Interviewer: The target is a cytosolic fatty-acid binding protein domain from Diploscapter pachys: MSPIDQFLGKWQLETHDNFENYMKELDVGIITRKGALASMALKPTLEISQKGDKYEFASKSTFKNSAIQFHLGEEFDEVALDGRNVKTKIVLEGDKLVQTQAHTKEGEKDTVLTRWVEGGNKLILIWKCGSVQSTWTFTKI

The starting design is a 74-residue minibinder: DEEREERIEELRDIARELIELFDELVDIADKSDDDDDGDDDDELSDEDKAQLIMYLIPLRKALIDILKKLKELQ

Where do they meet?

Designer: Mainly along a helical stretch of the target, at Ile30, Ile31, Thr32, Lys34, Gly35, Leu37, Ala38, Ala41 and Leu42, with loop residues Lys43 and Phe63 nearby. Two binder helices cover this largely nonpolar surface. All structures and binding effects here are computed predictions, not laboratory measurements.

Interviewer: Each variant is compared with the best design so far, the parent sequence. Take L21M with D48M. Binder Leu21, in helix 1, touches target Leu37 and Ala38, while Asp48, in helix 2, touches Ile31.

Designer: The pair is predicted to destabilize the complex strongly. Both methionines keep those contacts, Met21 adds target Ala41, and binder Leu59 gains Phe63. The contacts don't explain the loss, and this variant cannot separate the swaps.

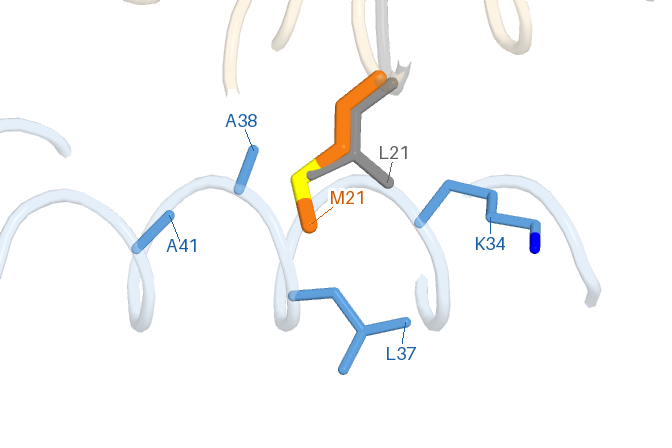
L21M near target Lys34, Leu37, Ala38 and Ala41, with the old side chain gray, the new one orange and target residues blue. The close-ups each come from a single predicted structure, whose polar contacts are dashed; the discussion ignores those that don't recur across predictions.

Interviewer: What about Y55F? Binder Tyr55, in helix 2, rests against target Ile31, Gly35 and Phe63.

Designer: It is predicted to destabilize the complex. Phenylalanine keeps Gly35 and Phe63 but loses Ile31, so the tyrosine hydroxyl may supply useful reach.

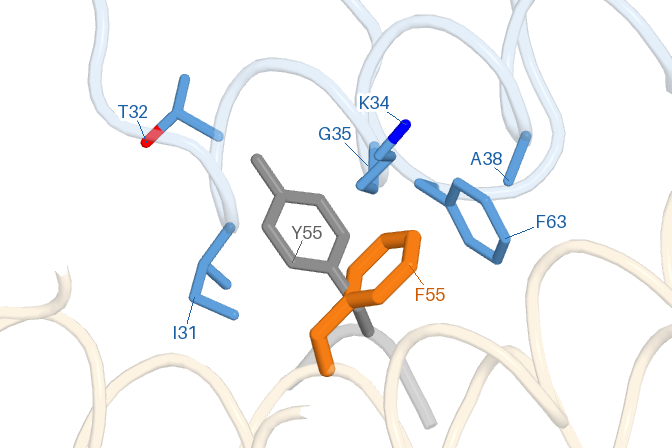
Y55F with target Ile31, Gly35 and Phe63.

Interviewer: And L21I, changing the leucine that lies against target Leu37 and Ala38?

Designer: Predicted stability is about the same, so the parent sequence stays. Ile21 keeps both contacts and adds Lys34, while binder Leu59 trades Ala38 for Phe63. An equally sized, branched hydrocarbon seems to fit comparably.

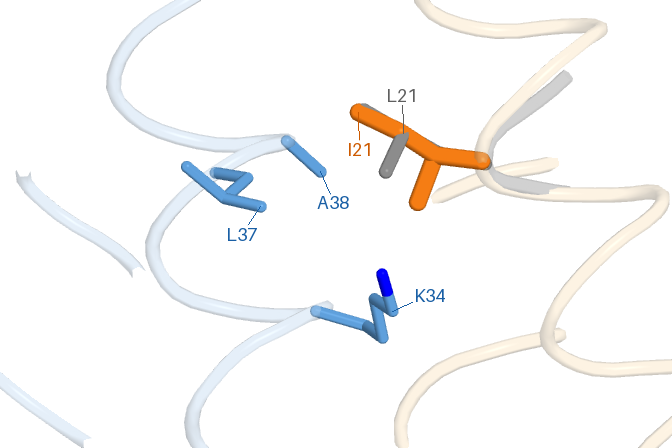
L21I with target Lys34, Leu37 and Ala38.

Interviewer: How about L44I with L59F? The binder's loop residue Leu44 grazes target Ile31, and Leu59, in helix 2, meets Ala38.

Designer: Together they are predicted to destabilize the complex severely. Ile44 still only grazes Ile31, and Phe59 touches Ala38 and Phe63. The ring may be too bulky, but neither swap is isolated.

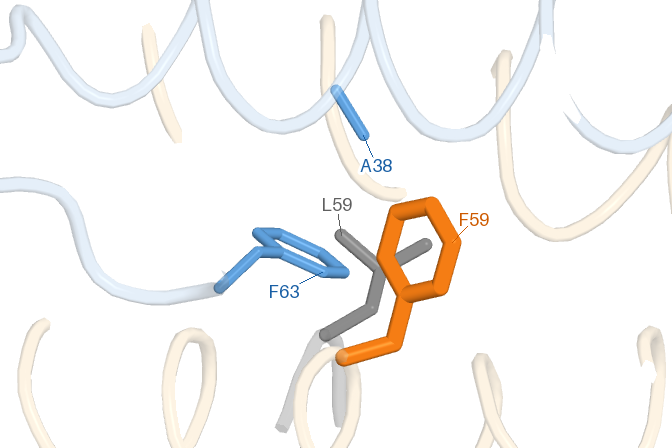
L59F with target Ala38 and Phe63.

Interviewer: What does E17Q do? Binder Glu17, in helix 1, leans on target Ala41.

Designer: It leaves predicted stability essentially unchanged and isn't kept. Glutamine also touches Ala41, suggesting that this contact doesn't need a negative charge.

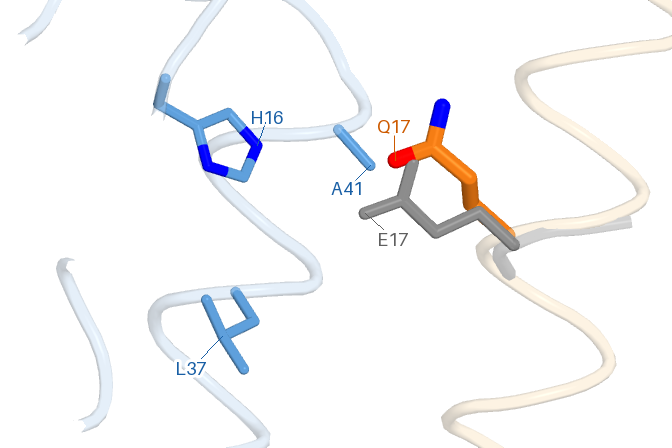
E17Q with target His16, Leu37 and Ala41.

Interviewer: Consider L52W, where the binder's helix 2 leucine contacts target Ile31.

Designer: That is predicted to destabilize the complex sharply. Trp52 still touches Ile31, but binder Gln51 loses its packing there as Leu44 moves closer. The large ring probably disturbs the arrangement around Ile31.

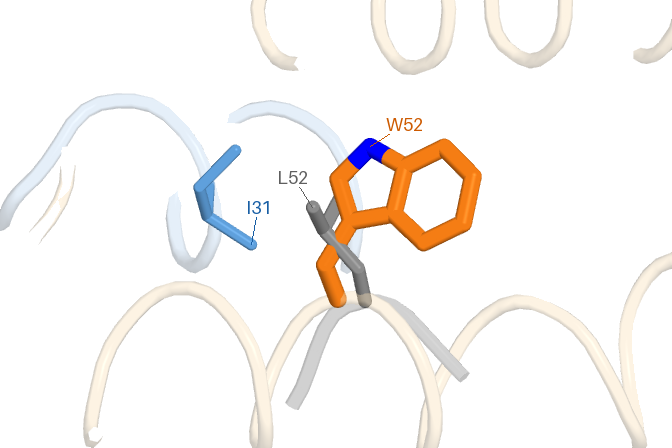
L52W with target Ile31.

Interviewer: And L25A? Binder Leu25, in helix 1, sits against target Ile31 and Lys34.

Designer: Alanine is predicted to destabilize the complex greatly, and no reliable binding arrangement emerges. A lone methyl group likely leaves a gap where leucine covered Ile31 and the hydrocarbon part of Lys34.

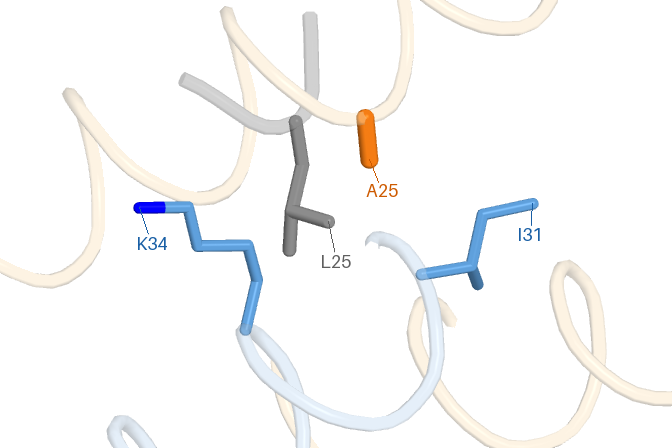
L25A with target Ile31 and Lys34.

Interviewer: What happens with Y55Q, replacing the tyrosine that spans target Ile31, Gly35 and Phe63?

Designer: The swap is predicted to destabilize the complex. Gln55 retains only Gly35. Glycine has no side chain, leaving a surface that a broad ring may cover well. Both replacements at this position lose Ile31, so tyrosine's shape and reach seem to matter together.

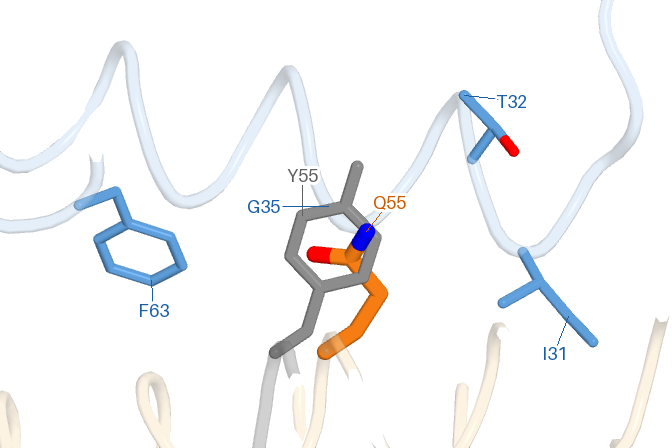
Y55Q with target Ile31, Thr32, Gly35 and Phe63.

Interviewer: Take L59Q, at the binder leucine touching target Ala38.

Designer: It is predicted to destabilize the complex heavily, leaving the binder's placement uncertain. A polar amide is probably costly to bury against alanine, whose methyl group offers no hydrogen bond.

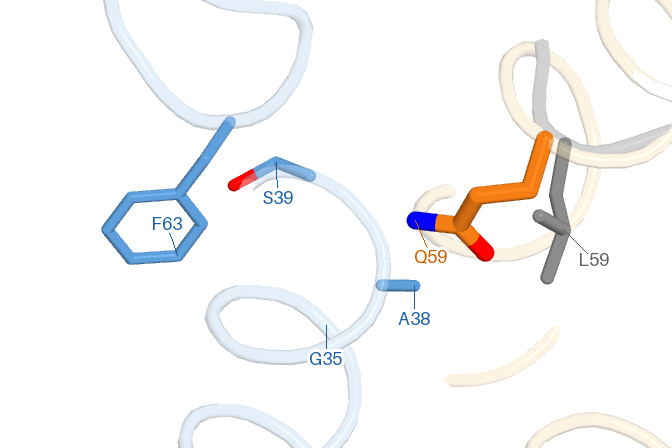
L59Q with target Gly35, Ala38, Ser39 and Phe63.

Interviewer: How do L25M and L52M fare together? Both binder leucines touch target Ile31, and Leu25 also meets Lys34.

Designer: They are predicted to destabilize the complex. Met52 holds Ile31 and binder Leu44 gains it, but Met25 keeps only Lys34. Binder Glu24 also stops packing against Lys34, and Leu59 leaves Ala38. Flexible, unbranched chains may fit less snugly, though either swap could be responsible.

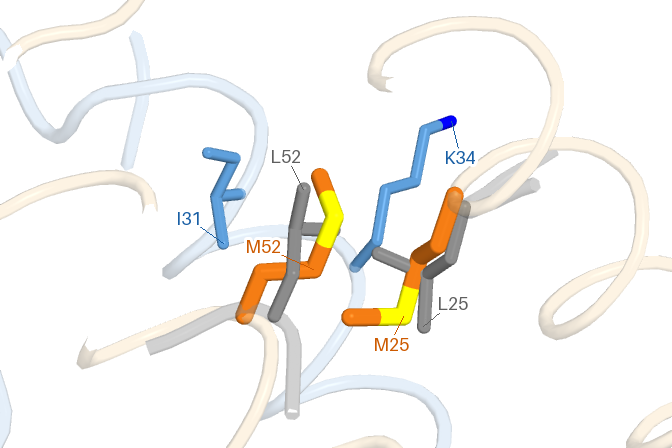
L25M and L52M with target Ile31 and Lys34.

Interviewer: And L18W with Y55Q? Binder Leu18, in helix 1, contacts target Ala38 and Leu42, while Tyr55 covers Ile31, Gly35 and Phe63.

Designer: This combination is predicted to destabilize the complex drastically, with no dependable docking. Y55Q alone costs less, so tryptophan likely adds to the damage, perhaps by crowding Ala38 and Leu42.

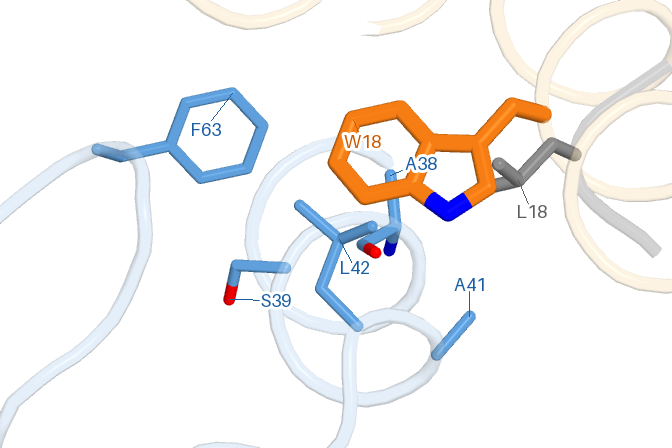
L18W with target Ala38, Ala41, Leu42 and Phe63.

Interviewer: What of I28F with L52K? Binder Ile28, in helix 1, touches target Ile30 and Ile31, and Leu52 shares Ile31.

Designer: The two are predicted to destabilize the complex profoundly. The binder sits differently, and neither new residue keeps a consistent target contact. Added bulk, a charge beside the isoleucines, or both could be the cause.

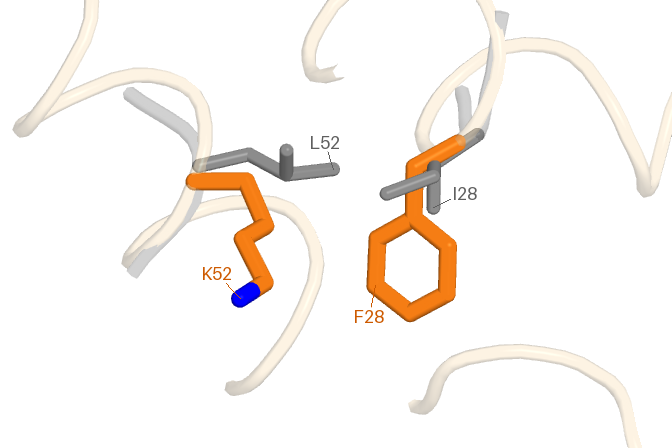
I28F and L52K in superimposed binder models, with no target residue near enough to draw.

Interviewer: Consider E24K with L59N. Binder Glu24, in helix 1, packs against target Lys34 and forms a salt bridge with it. Leu59 meets Ala38.

Designer: They are predicted to destabilize the complex strongly, and the binder has no trustworthy placement. Lys24 would replace attraction to Lys34 with repulsion, while Asn59 would bring a polar group to Ala38. Both are plausible causes.

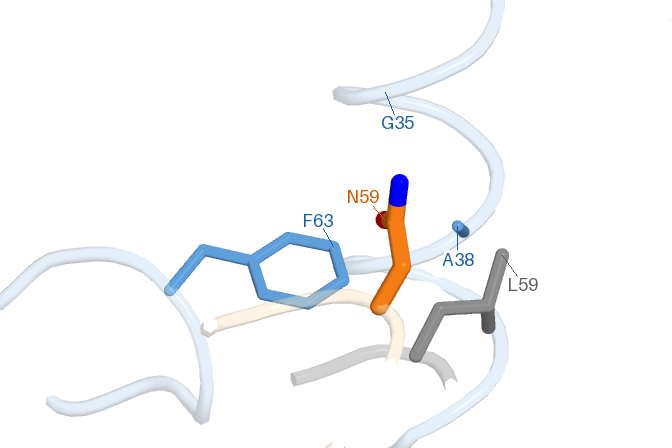
L59N, overlaid on the parent sequence's pose, with target Gly35, Ala38 and Phe63.

Interviewer: What about P58K? Binder Pro58, in helix 2, rests on target Phe63.

Designer: It is predicted to stabilize the complex, and this variant becomes the parent sequence. Lys58 keeps the packing and adds a hydrogen bond to the backbone of Phe63, which binder Leu59 now touches too. Lysine's long chain probably suits this loop by combining a nonpolar stem with a hydrogen-bonding tip. Removing proline may also ease the helix.

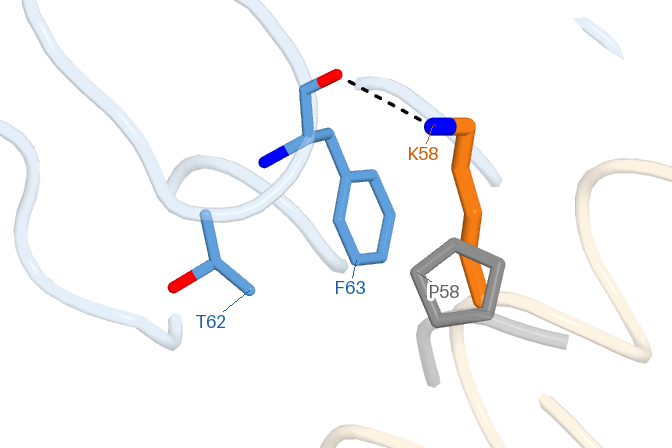
P58K with target Thr62 and Phe63.

Interviewer: With Lys58 in place, take E17F and L52F. Binder Glu17 touches target Ala41, and Leu52 touches Ile31.

Designer: The pair is predicted to destabilize the complex severely. Both rings keep those contacts, Phe17 adds Leu37, and binder Leu44 gains Ile31. However, binder Leu18 loses Leu42, Gln51 loses its packing on Ile31, and Leu59 loses Ala38. The rings may prop the surfaces apart, though their separate effects are unknown.

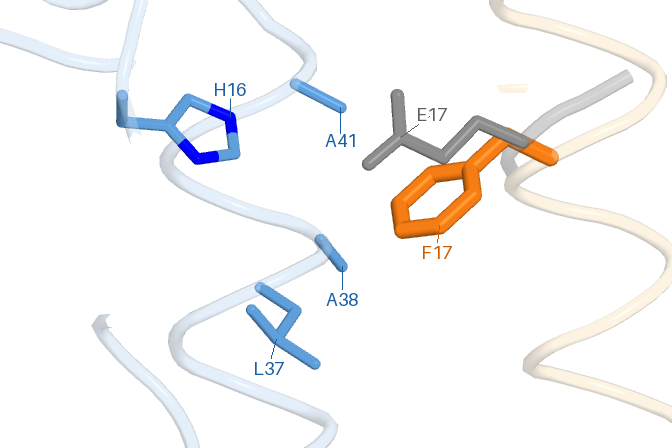
E17F with target His16, Leu37, Ala38 and Ala41.

Interviewer: And L21M alone? In this parent sequence, Leu21 contacts target Lys34, Leu37 and Ala38.

Designer: By itself it is predicted to destabilize the complex sharply. Met21 lacks the Lys34 contact, and binder Leu25 loses Ile31 as Leu44 gains it. Both variants containing Met21 fare poorly, suggesting that being nonpolar is insufficient here and that branching matters.

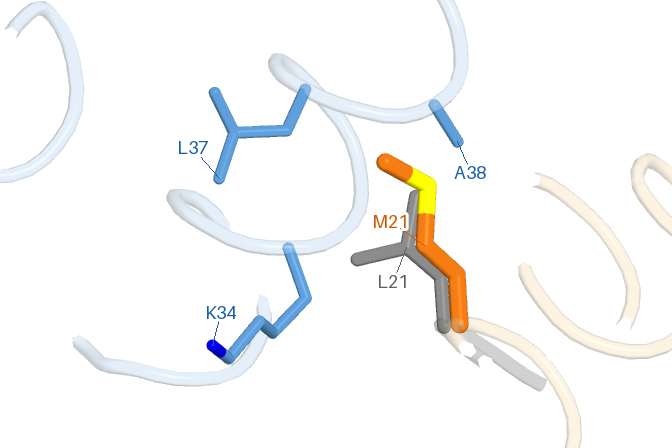
L21M with target Lys34, Leu37 and Ala38.

Interviewer: How about L21F with E24Y? Binder Leu21 meets target Lys34, Leu37 and Ala38, and Glu24 makes the salt bridge to Lys34.

Designer: Those swaps are predicted to destabilize the complex greatly, with no convincing bound arrangement. Two rings may crowd the target helix, and tyrosine cannot preserve the salt bridge. Neither swap can be singled out.

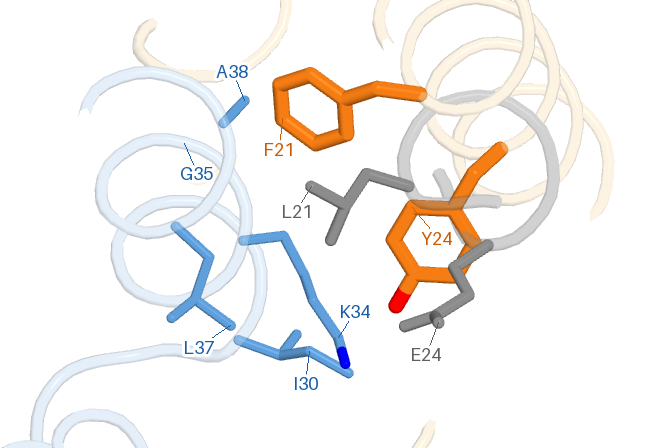
L21F and E24Y with target Lys34, Leu37 and Ala38.

Interviewer: What about L21I with Q51L? Binder Leu21 contacts target Lys34, Leu37 and Ala38. Gln51, in helix 2, touches Ile31 and hydrogen-bonds to Thr32.

Designer: Together they are predicted to stabilize the complex, and both are kept. Ile21 preserves the leucine's contacts, while Leu51 gives up the hydrogen bond and only brushes Ile31 and Thr32. The contacts don't explain the gain. L21I alone made little difference before Lys58 arrived, which hints at Q51L, but no variant isolates that swap.

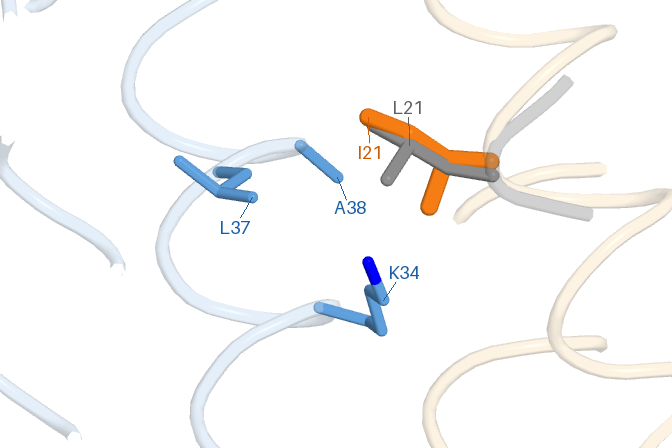
L21I with target Lys34, Leu37 and Ala38.

Interviewer: Which design comes out best overall?

Designer: The one carrying L21I, Q51L and P58K: DEEREERIEELRDIARELIEIFDELVDIADKSDDDDDGDDDDELSDEDKALLIMYLIKLRKALIDILKKLKELQ

Its modelled interface is confident, and it is predicted to form a more stable complex than the starting design.

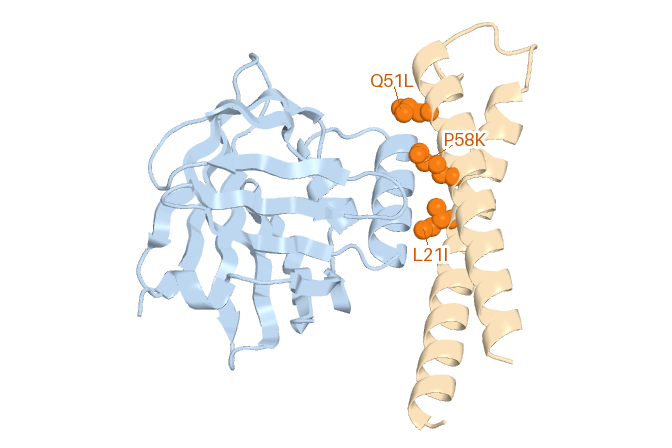
The final complex, with the target pale blue, the binder pale orange and side chains changed from the start as orange spheres.

Interviewer: So what does this target want from a binder?

Designer: The predictions favor medium-sized, branched nonpolar side chains along the target helix. That means leucine or isoleucine at binder position 21, Leu25 against Lys34, Leu52 against Ile31, and Leu59 between Ala38 and Phe63. Leu18 and Ile28 extend that surface, though they are only changed in pairs.

They also favor Tyr55 across Ile31, Gly35 and Phe63, and Lys58 reaching the Phe63 backbone. Glu24 retains its salt bridge to Lys34, position 17 accepts glutamate or glutamine, and Leu51 is favored in the company of Ile21.

The predictions argue against methionine at 21, alanine at 25, tryptophan at 52 and glutamine at 59. Every variant that introduces an aromatic ring in place of an aliphatic side chain fares much worse, even when it adds contacts.